Redesigning an antibody against the exodeoxyribonuclease VII small subunit

The target was the exodeoxyribonuclease VII small subunit from Allobaculum: MVQKTTAIPAPLDAQGQPMSFQKAMKRLEEIVNQLNDPNLDLETALVLYKEGLQISQFCSQQLDQFQMEMNQLSAQANRGDVHEA

The starting antibody Fv, numbered sequentially along each chain, was: VH: EVQLVESGGALVQPGRSLRLSCAASGFTFSYYAMHWVRQAPGKGLEWVSGISGSGDSTGYADSVKGRFTISRDNAKNSLYLQVNSLRAEDTALYYCVKTRLRAGSPLQPLNSFDYWGQGTLVTVSS VL: DIVMTQFPLSLPVTPGEPASISCRSSQSLLYRDVVDALDWYLQKPGQSPQLLIYLVSNRASGVPDRFSGSGSGTDFTLKISRVEAEDVGVYYCMQSLKPPTFGQGTRLEIK

Co-folded model of the target and the binder:
């Protein structure tokens, strides 16, 4: 079992504001498109790669957390101790 | 060959409105953020506004915020700037500008302006 | 806003001599510890601006190798090793780290 000992902070947008998961996923898609640009210079490619790596790690963490919440809800429903009539 | 052709500049009185247009060709228009940059007669360059390739995101200089609206029609390969409540200090040659690299945001860092149109002149005079 | 300051504002040069233009930003332009967000543009008389140098030192397509850029952080320099008559015009630096801002321009003239 791989233990996550440090939460990955939300990446910052170009204005320095934390990204939501939805914004982070959209930015990752944009980065992939930008990396396919035939006019791309090496310096910008390195910047985009570093940003993409950071965002990918954040998004993976968020998906893992969502999966854990879904598993928790399923476990609650199966135990029958959710408040029912 | 990349071409950017602006139109719509005119001589107008203060408080009036104009719509500037830019016809783009020679590249996949929807891939690139587009910008307007202006130059007052005998003066330097001032960024005015930018718009993402999709049109979903826009940015404005503080001097024009609330008065100017940037838009694009990717089906027509056209960029627009609606300029309202014009003031004397808005007198300038307005350039249509393409970014060098694809971008999802008009304010994407590191994205230089590689092609400029010839400009369209807006003169605001009473 | 990031203020861009150019020096000198007027630069008379003799053909064949070198020229140097400085640009200073009010804050560091270094982006993600990789590259500074600094470009140079040339506006020749009667023409639109054209991209000359991007990201400090990369020459745009068709730009002669007598043009070179250098610098980091807040201080940047454009150099022309041997000025030619076609180099006359106004040179602008621009930062692209934040909403774009330009220097005031440096007018290069043949004397």
């Amino acid at each position: 079992m791989v233990q996550k000992t440090t939460a990955i902070p939300a990446p910052l947008d170009a204005q320095g504001q934390p990204m939501s998961f939805q914004k982070a996923m959209k930015r990752l898609e944009e980065i992939v498109n930008q990396l396919n640009d035939p006019n791309l210079d090496l310096e910008t490619a390195l910047v985009l790669y570093k940003e993409g790596l950071q965002i990918s790690q954040f998004c993976s963490q968020q998906l893992d957390q969502f999966q854990m919440e879904m598993n928790q809800l399923s476990a609650q429903a199966n135990r029958g101790d959710v408040h029912e009539a | 060959e990349v071409q950017l052709v602006e139109s719509g500049g005119a001589l107008v009185q203060p408080g009036r409105s104009l719509r500037l247009s830019c016809a783009a060709s020679g590249f996949t228009f929807s891939y690139y953020a587009m910008h307007w940059v202006r130059q007052a007669p005998g003066k330097g360059l001032e960024w005015v506004s930018g718009i993402s390739g999709s049109g979903d995101s826009t940015g404005y200089a503080d001097s024009v915020k609330g008065r100017f609206t940037i838009s694009r029609d990717n089906a027509k390969n056209s960029l627009y700037l609606q300029v309202n409540s014009l003031r004397a200090e808005d007198t300038a040659l307005y350039y249509c500008v393409k970014t060098r690299l694809r971008a999802g945001s008009p304010l994407q860092p590191l994205n230089s302006f590689d092609y400029w149109g010839q400009g369209t002149l807006v003169t605001v005079s009473s | 806003d990031i203020v861009m300051t150019q020096f000198p504002l007027s630069l008379p040069v003799t053909p064949g001599e070198p020229a140097s233009i400085s640009c200073r930003s009010s804050q560091s332009l270094l982006y993600r510890d990789v590259v500074d967000a600094l470009d140079w543009y040339l506006q020749k008389p009667g023409q639109s601006p054209q991209l000359l140098i991007y990201l400090v030192s990369n020459r745009a397509s068709g730009v002669p190798d007598r043009f070179s850029g250098s610098g980091s952080g807040t201080d940047f320099t454009l150099k022309i090793s041997r000025v030619e008559a076609e180099d006359v015009g106004v040179y602008y630096c621009m930062q692209s780290l934040k909403p774009p801002t330009f220097g005031q321009g440096t007018r290069l003239e043949i004397k």

All structures and binding effects described here were computed, not measured.

The first round combined VH D56I with VL V34F+Y54V and was predicted to weaken binding. VL Val34, in CDR-L1, had rested against target Val47 and Lys50, and framework VL Tyr54 against target Asp41, while VH Asp56 in CDR-H2 had no lasting contact. The variant could not be placed reliably, so any strain from the larger ring at 34 or the shorter side chain at 54 was conjecture. The starting design remained the baseline.

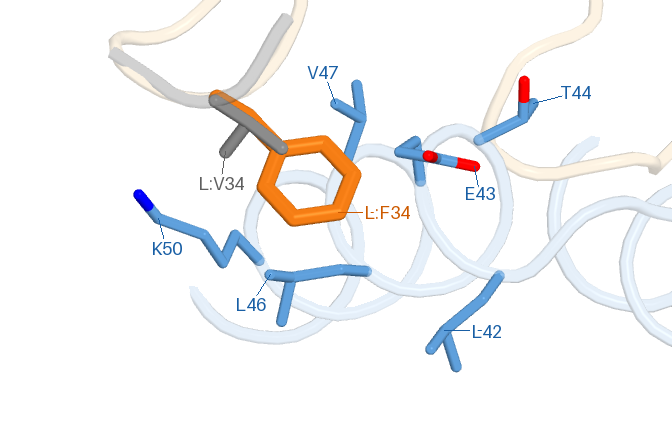
VL V34F overlaid on the earlier pose near target Leu46, Val47 and Lys50, with the old side chain gray, the new one orange and target residues blue. In every panel, a dashed line is a polar contact in that particular model; the description keeps to bonds found in a majority of the models.

Next came VH R100V+R102K in CDR-H3, and predicted binding fell. VH Arg100 had formed a salt bridge with target Asp41, while VH Arg102 had made a backbone hydrogen bond to target Gln34 and leaned on target Asp37. No dependable model of the new complex emerged. Valine cannot form a salt bridge, which offered a plausible explanation, though the lysine may also have contributed.

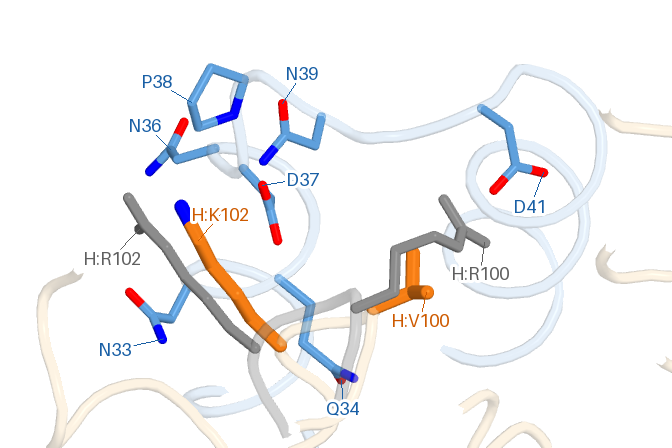
VH R100V+R102K overlaid on the earlier pose near target Gln34, Asp37 and Asp41.

Round three, VH S105Y+P106Q with VL R32L, was predicted to strengthen binding greatly. Neither CDR-H3 position had held a steady contact before. Now VH Tyr105 lay against target Lys26 and Glu30, and VH Gln106 reached target Asp13, Met19 and Lys23. In CDR-L1, VL Leu32 gave up the arginine's salt bridge to target Glu51 but packed against Lys50 and Glu51, with a backbone hydrogen bond to Lys50. Long charged side chains have hydrocarbon stems, which may explain why a ring and a leucine suited these patches.

The binder also shifted. VH Arg102 left target Asp37, settled against Glu30 and Gln34 and gained a backbone hydrogen bond to Arg27, while VH Gln108 lost its own bond to that arginine. The three changes shared the credit and entered the baseline together.

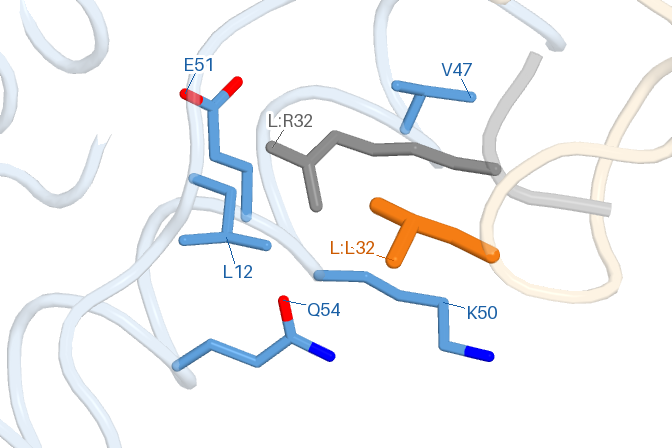
VL R32L beside target Val47, Lys50, Glu51 and Gln54.

With VH Q106K+P109F and VL V34Y, predicted binding weakened sharply. The changes replaced VH Gln106 at target Asp13, Met19 and Lys23, VH Pro109 at target Ala14, and VL Val34 at target Leu46, Val47 and Lys50. The new arrangement was too uncertain to read. Lysine might have been repelled by target Lys23, or either ring might have crowded a site that fitted a compact residue.

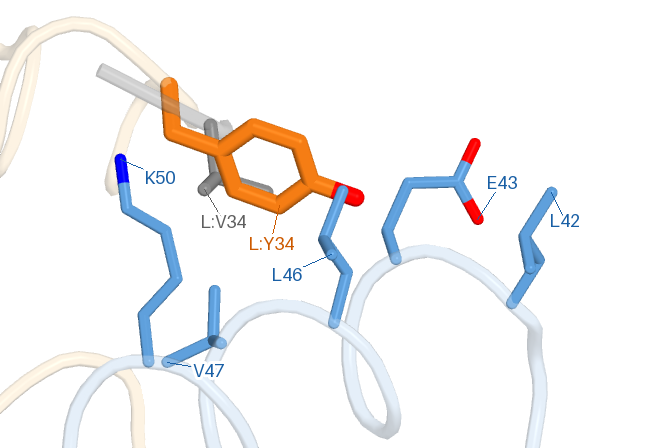
VL V34Y overlaid on the earlier pose near target Leu46, Val47 and Lys50.

The fifth round tried VH S57A with VL Y54R and was predicted to weaken binding. VL Tyr54 had both packed against target Asp41 and hydrogen-bonded to it, and arginine substituted a salt bridge. In CDR-H2, VH Ala57 lost the serine's faint touch on target Asp13 and Lys23. Elsewhere, VH Gln108 regained its bond to target Arg27, but VH Arg102 lost its bond there and its packing on target Glu30 and Gln34. The new charge pair apparently did not repay these losses, and the baseline stood.

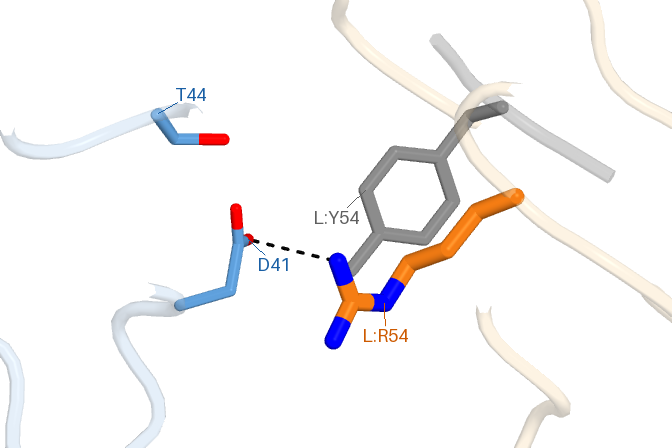
VL Y54R beside target Asp41 and Thr44.

VH R100T+L107S brought a steep drop in predicted binding. VH Arg100 had bridged to target Asp41 and hydrogen-bonded to Thr44. VH Leu107, also in CDR-H3, had paired its backbone with that of target Ala14 and packed on Gln15. The variant found no convincing position on the target. Threonine lacks arginine's reach and charge, and serine offers little packing surface, so either could have been responsible.

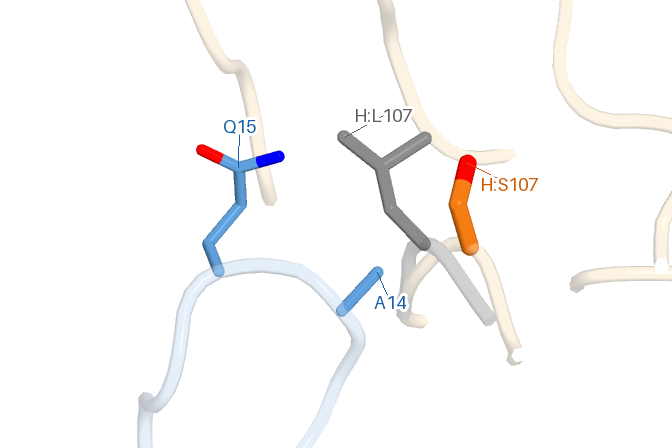
VH L107S overlaid on the earlier pose near target Ala14 and Gln15.

In round seven, VH R102P+Q108Y was predicted to strengthen binding. VH Pro102 lost the backbone hydrogen bond to target Gln34 but kept the one to Arg27 and still packed on Glu30 and Gln34, suggesting that the arginine's charge was dispensable. VH Tyr108 extended the glutamine's contact with target Arg27 to Met19, and nearby VH Gln106 gained hydrogen bonds to target Asp13 and the backbone of Gln17. Proline may have stiffened the loop, and aromatic rings generally sit well against methionine and arginine. Both changes joined the baseline.

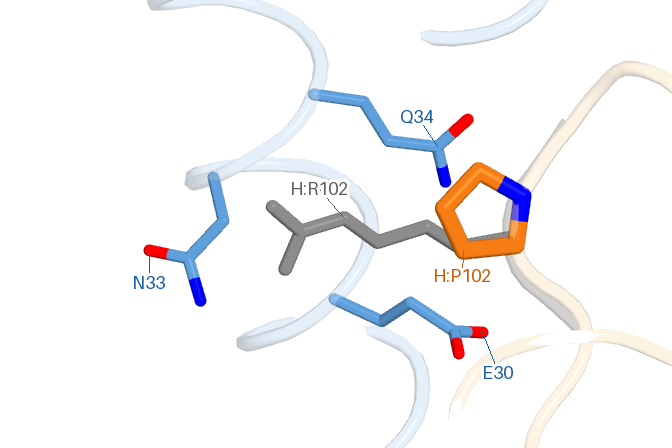
VH R102P beside target Glu30, Asn33 and Gln34.

The eighth round, VH R100K+L107F+Y108L, left predicted binding far weaker. It altered VH Arg100 at target Asp41 and Thr44, VH Leu107 at target Ala14 and Gln15, and VH Tyr108 at target Met19 and Arg27. Lysine preserved the charge but not arginine's broad hydrogen-bonding head, while the other changes moved the aromatic ring one place along the loop. Without a trustworthy structure, their effects could not be separated.

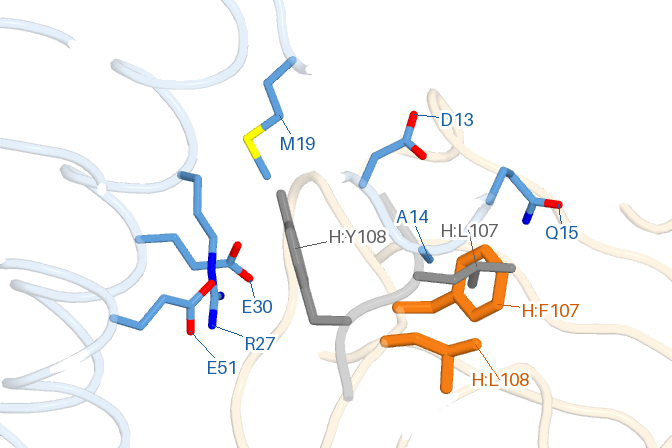
VH L107F+Y108L near target Ala14, Gln15, Met19 and Arg27.

VH L107F+Y108L then appeared with VL L32R, and the combination was predicted to weaken binding greatly. Besides the same CDR-H3 contacts, it put at risk the packing of VL Leu32 on target Lys50 and Glu51 and its backbone bond to Lys50. The placement was again unresolved. VH Arg100 was intact this time, which cast suspicion on the shared VH pair, though the VL arginine could have done harm of its own.

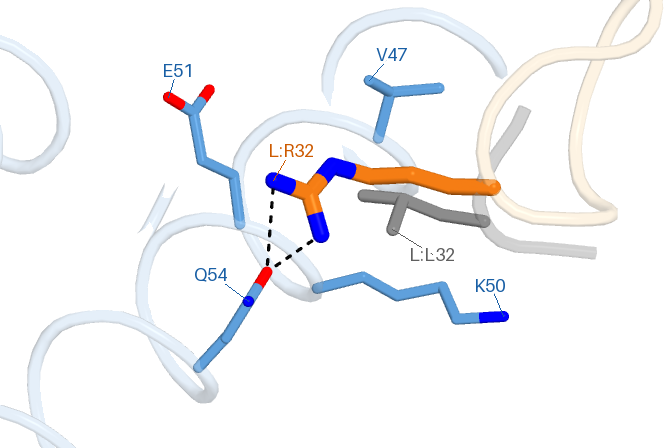
VL L32R near target Val47, Lys50, Glu51 and Gln54.

For VH S54D+L110G in round ten, the prediction was stronger binding. VH position 54, in CDR-H2, made no sustained contact as either serine or aspartate, and VH Gly110, in CDR-H3, lost the leucine's packing on target Val47. The gains lay elsewhere: VH Thr58 made a backbone hydrogen bond to target Gln17, while VH Tyr105 made one to target Lys23 and picked up packing on Glu30. Contacts at the changed positions did not explain the result, although glycine may have let the loop settle differently. This variant became the baseline.

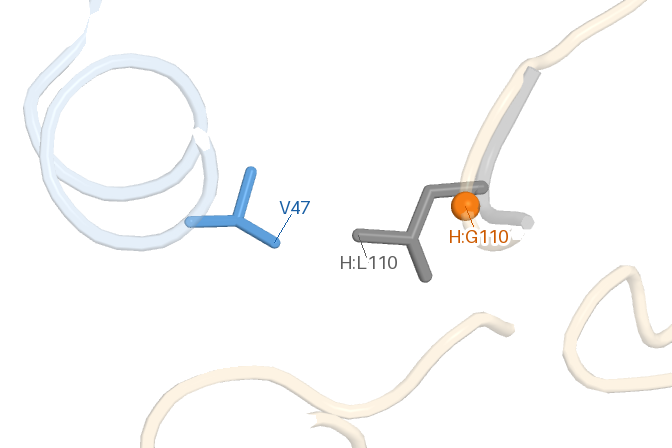
VH L110G beside target Val47.

Round eleven restored two starting residues through VH Y108Q and VL L32R, and predicted binding fell a long way. VH Tyr108 had covered target Met19 and Arg27, and VL Leu32 had lain against target Lys50 and Glu51. No reliable complex showed what replaced those contacts. The result suggested that the ring, the leucine or both served this baseline better than the original polar side chains.

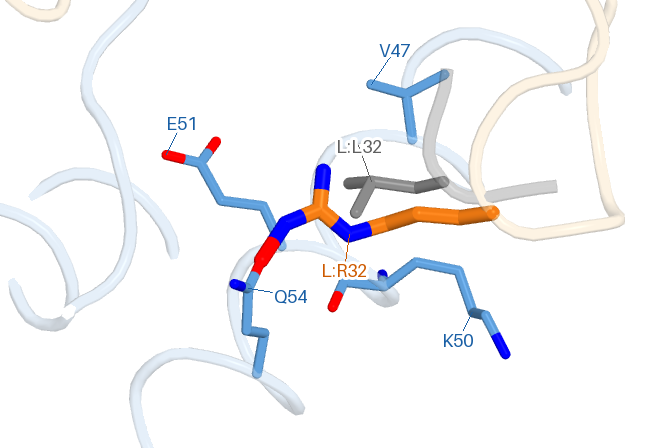
VL L32R in the round eleven variant, near target Lys50, Glu51 and Gln54.

VH Y31F with VL L32E+Y54D was predicted to weaken binding severely. VH Tyr31, in CDR-H1, had only grazed target Glu30, whereas VL Leu32 had packed on target Lys50 and Glu51 and VL Tyr54 had hydrogen-bonded to target Asp41. The variant's position remained uncertain, but both VL changes put an acid where a target acid had been in contact, making repulsion a reasonable guess.

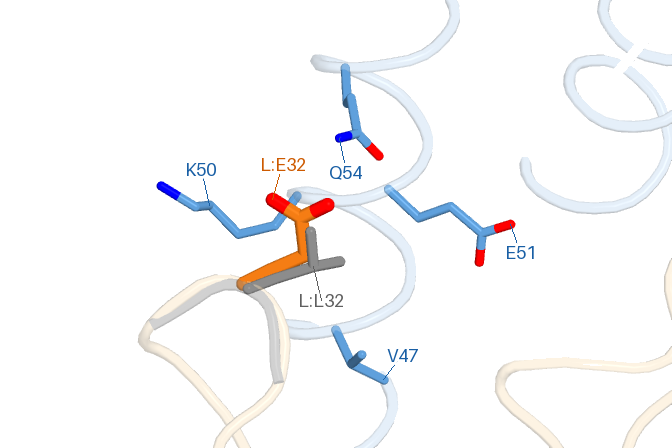
VL L32E overlaid on the earlier pose near target Lys50 and Glu51.

The thirteenth round joined VH G59S+R100S to VL L97A, with a large predicted loss of binding. VH Ser59, in CDR-H2, turned a glancing contact with target Gln15 into packing and a hydrogen bond, and VL Leu32 gained contact with target Val47. However, VH Ser100 lost the arginine's links to target Asp41 and Thr44, and VL Ala97, in CDR-L3, no longer brushed target Ala14. Hydrogen bonds from VH Ser57, Thr58 and Gln106 to target Lys23, Gln17 and Asp13, respectively, also disappeared. Losing the arginine was a likely cause, though not an isolated one.

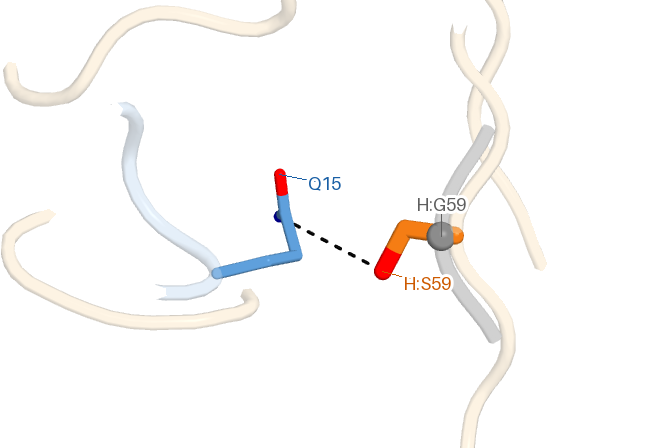
VH G59S beside target Gln15.

Under VH L107R with VL Y31F, binding was predicted to be much weaker. VH Leu107 had sat against target Ala14 and Gln15, and VL Tyr31, in CDR-L1, against target Val47. The new contacts could not be established. Phenylalanine removed only a hydroxyl, so the long, charged arginine seemed the more disruptive change, perhaps by unsettling the backbone pairing with target Ala14.

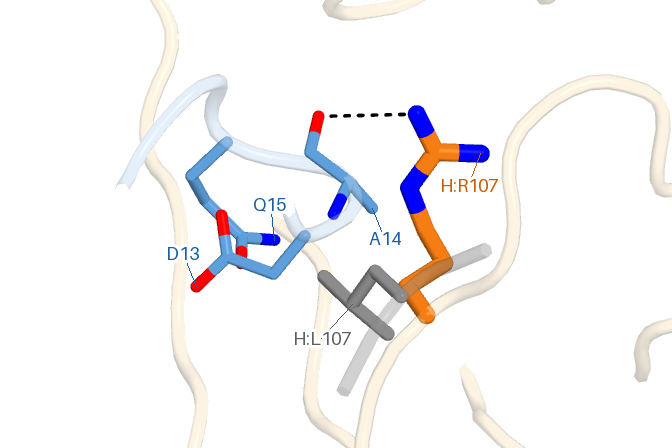
VH L107R near target Asp13, Ala14 and Gln15.

Round fifteen made the changes VL L32E+V34Y and was predicted to weaken binding greatly. VL Glu32 lost the leucine's hold on target Lys50 and Glu51. VL Tyr34 still touched target Lys50 but no longer reached Leu46 or Val47. The hydrogen bonds from VH Ser57, Thr58 and Gln106 were lost here too, suggesting that a poor fit in CDR-L1 could disturb the other chain's contacts.

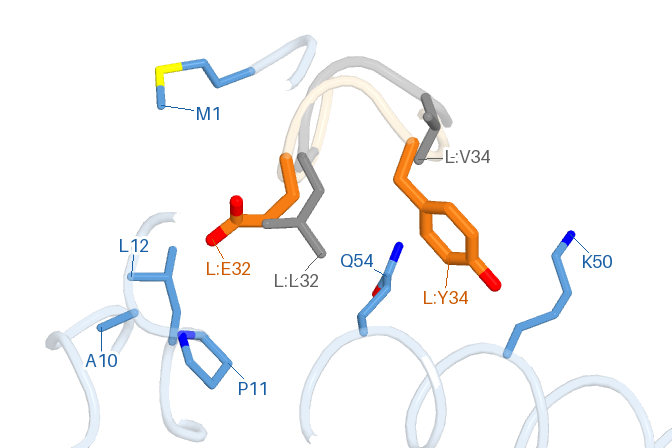
VL L32E+V34Y with the old binder overlaid on the new pose, near target Leu12, Lys50 and Gln54.

The best design was the baseline from round ten, carrying VH S54D+R102P+S105Y+P106Q+Q108Y+L110G and VL R32L. Its interface was modelled with confidence, and it was predicted to bind far more strongly than the start.

Its sequence was: VH: EVQLVESGGALVQPGRSLRLSCAASGFTFSYYAMHWVRQAPGKGLEWVSGISGDGDSTGYADSVKGRFTISRDNAKNSLYLQVNSLRAEDTALYYCVKTRLPAGYQLYPGNSFDYWGQGTLVTVSS VL: DIVMTQFPLSLPVTPGEPASISCRSSQSLLYLDVVDALDWYLQKPGQSPQLLIYLVSNRASGVPDRFSGSGSGTDFTLKISRVEAEDVGVYYCMQSLKPPTFGQGTRLEIK

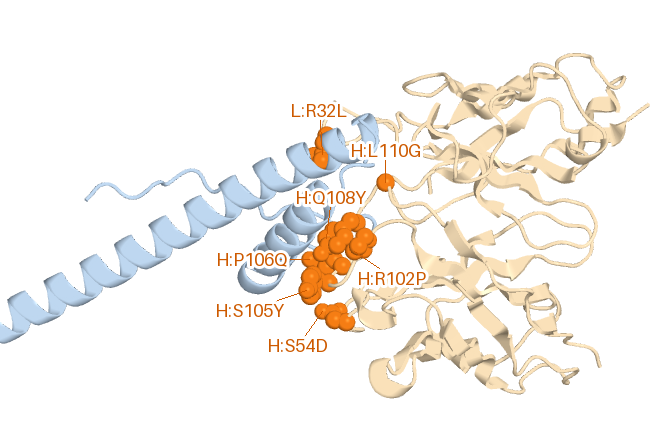
The final complex, with the target pale blue, the binder pale orange and side chains that differ from the start shown as orange spheres.

Against this target, the predictions favored a CDR-H3 spanning both loop and helical surfaces. That meant arginine at VH 100 for target Asp41 and Thr44, proline at VH 102 against target Glu30 and Gln34, and tyrosines at VH 105 and 108 over target Lys23, Lys26, Glu30, Met19 and Arg27. Along the target loop from Asp13 to Gln17, they favored a hydrogen-bonding glutamine at VH 106, leucine at VH 107 and compact proline at VH 109, supported by hydrogen bonds from VH Ser57 and Thr58 to target Lys23 and Gln17. On VL, they favored modest hydrophobic side chains, Leu32 and Val34, over target Leu46, Val47, Lys50 and Glu51, with Tyr54 at target Asp41.

The predictions disfavored variants that replaced VH Arg100, VH Leu107 or VL Tyr54, put a ring at VL 34, or placed either charge at VL 32. Since changes always came in groups, these preferences were inferred rather than isolated. Overall, the models favored close packing and hydrogen bonds over simply adding charge pairs, even on this heavily charged surface.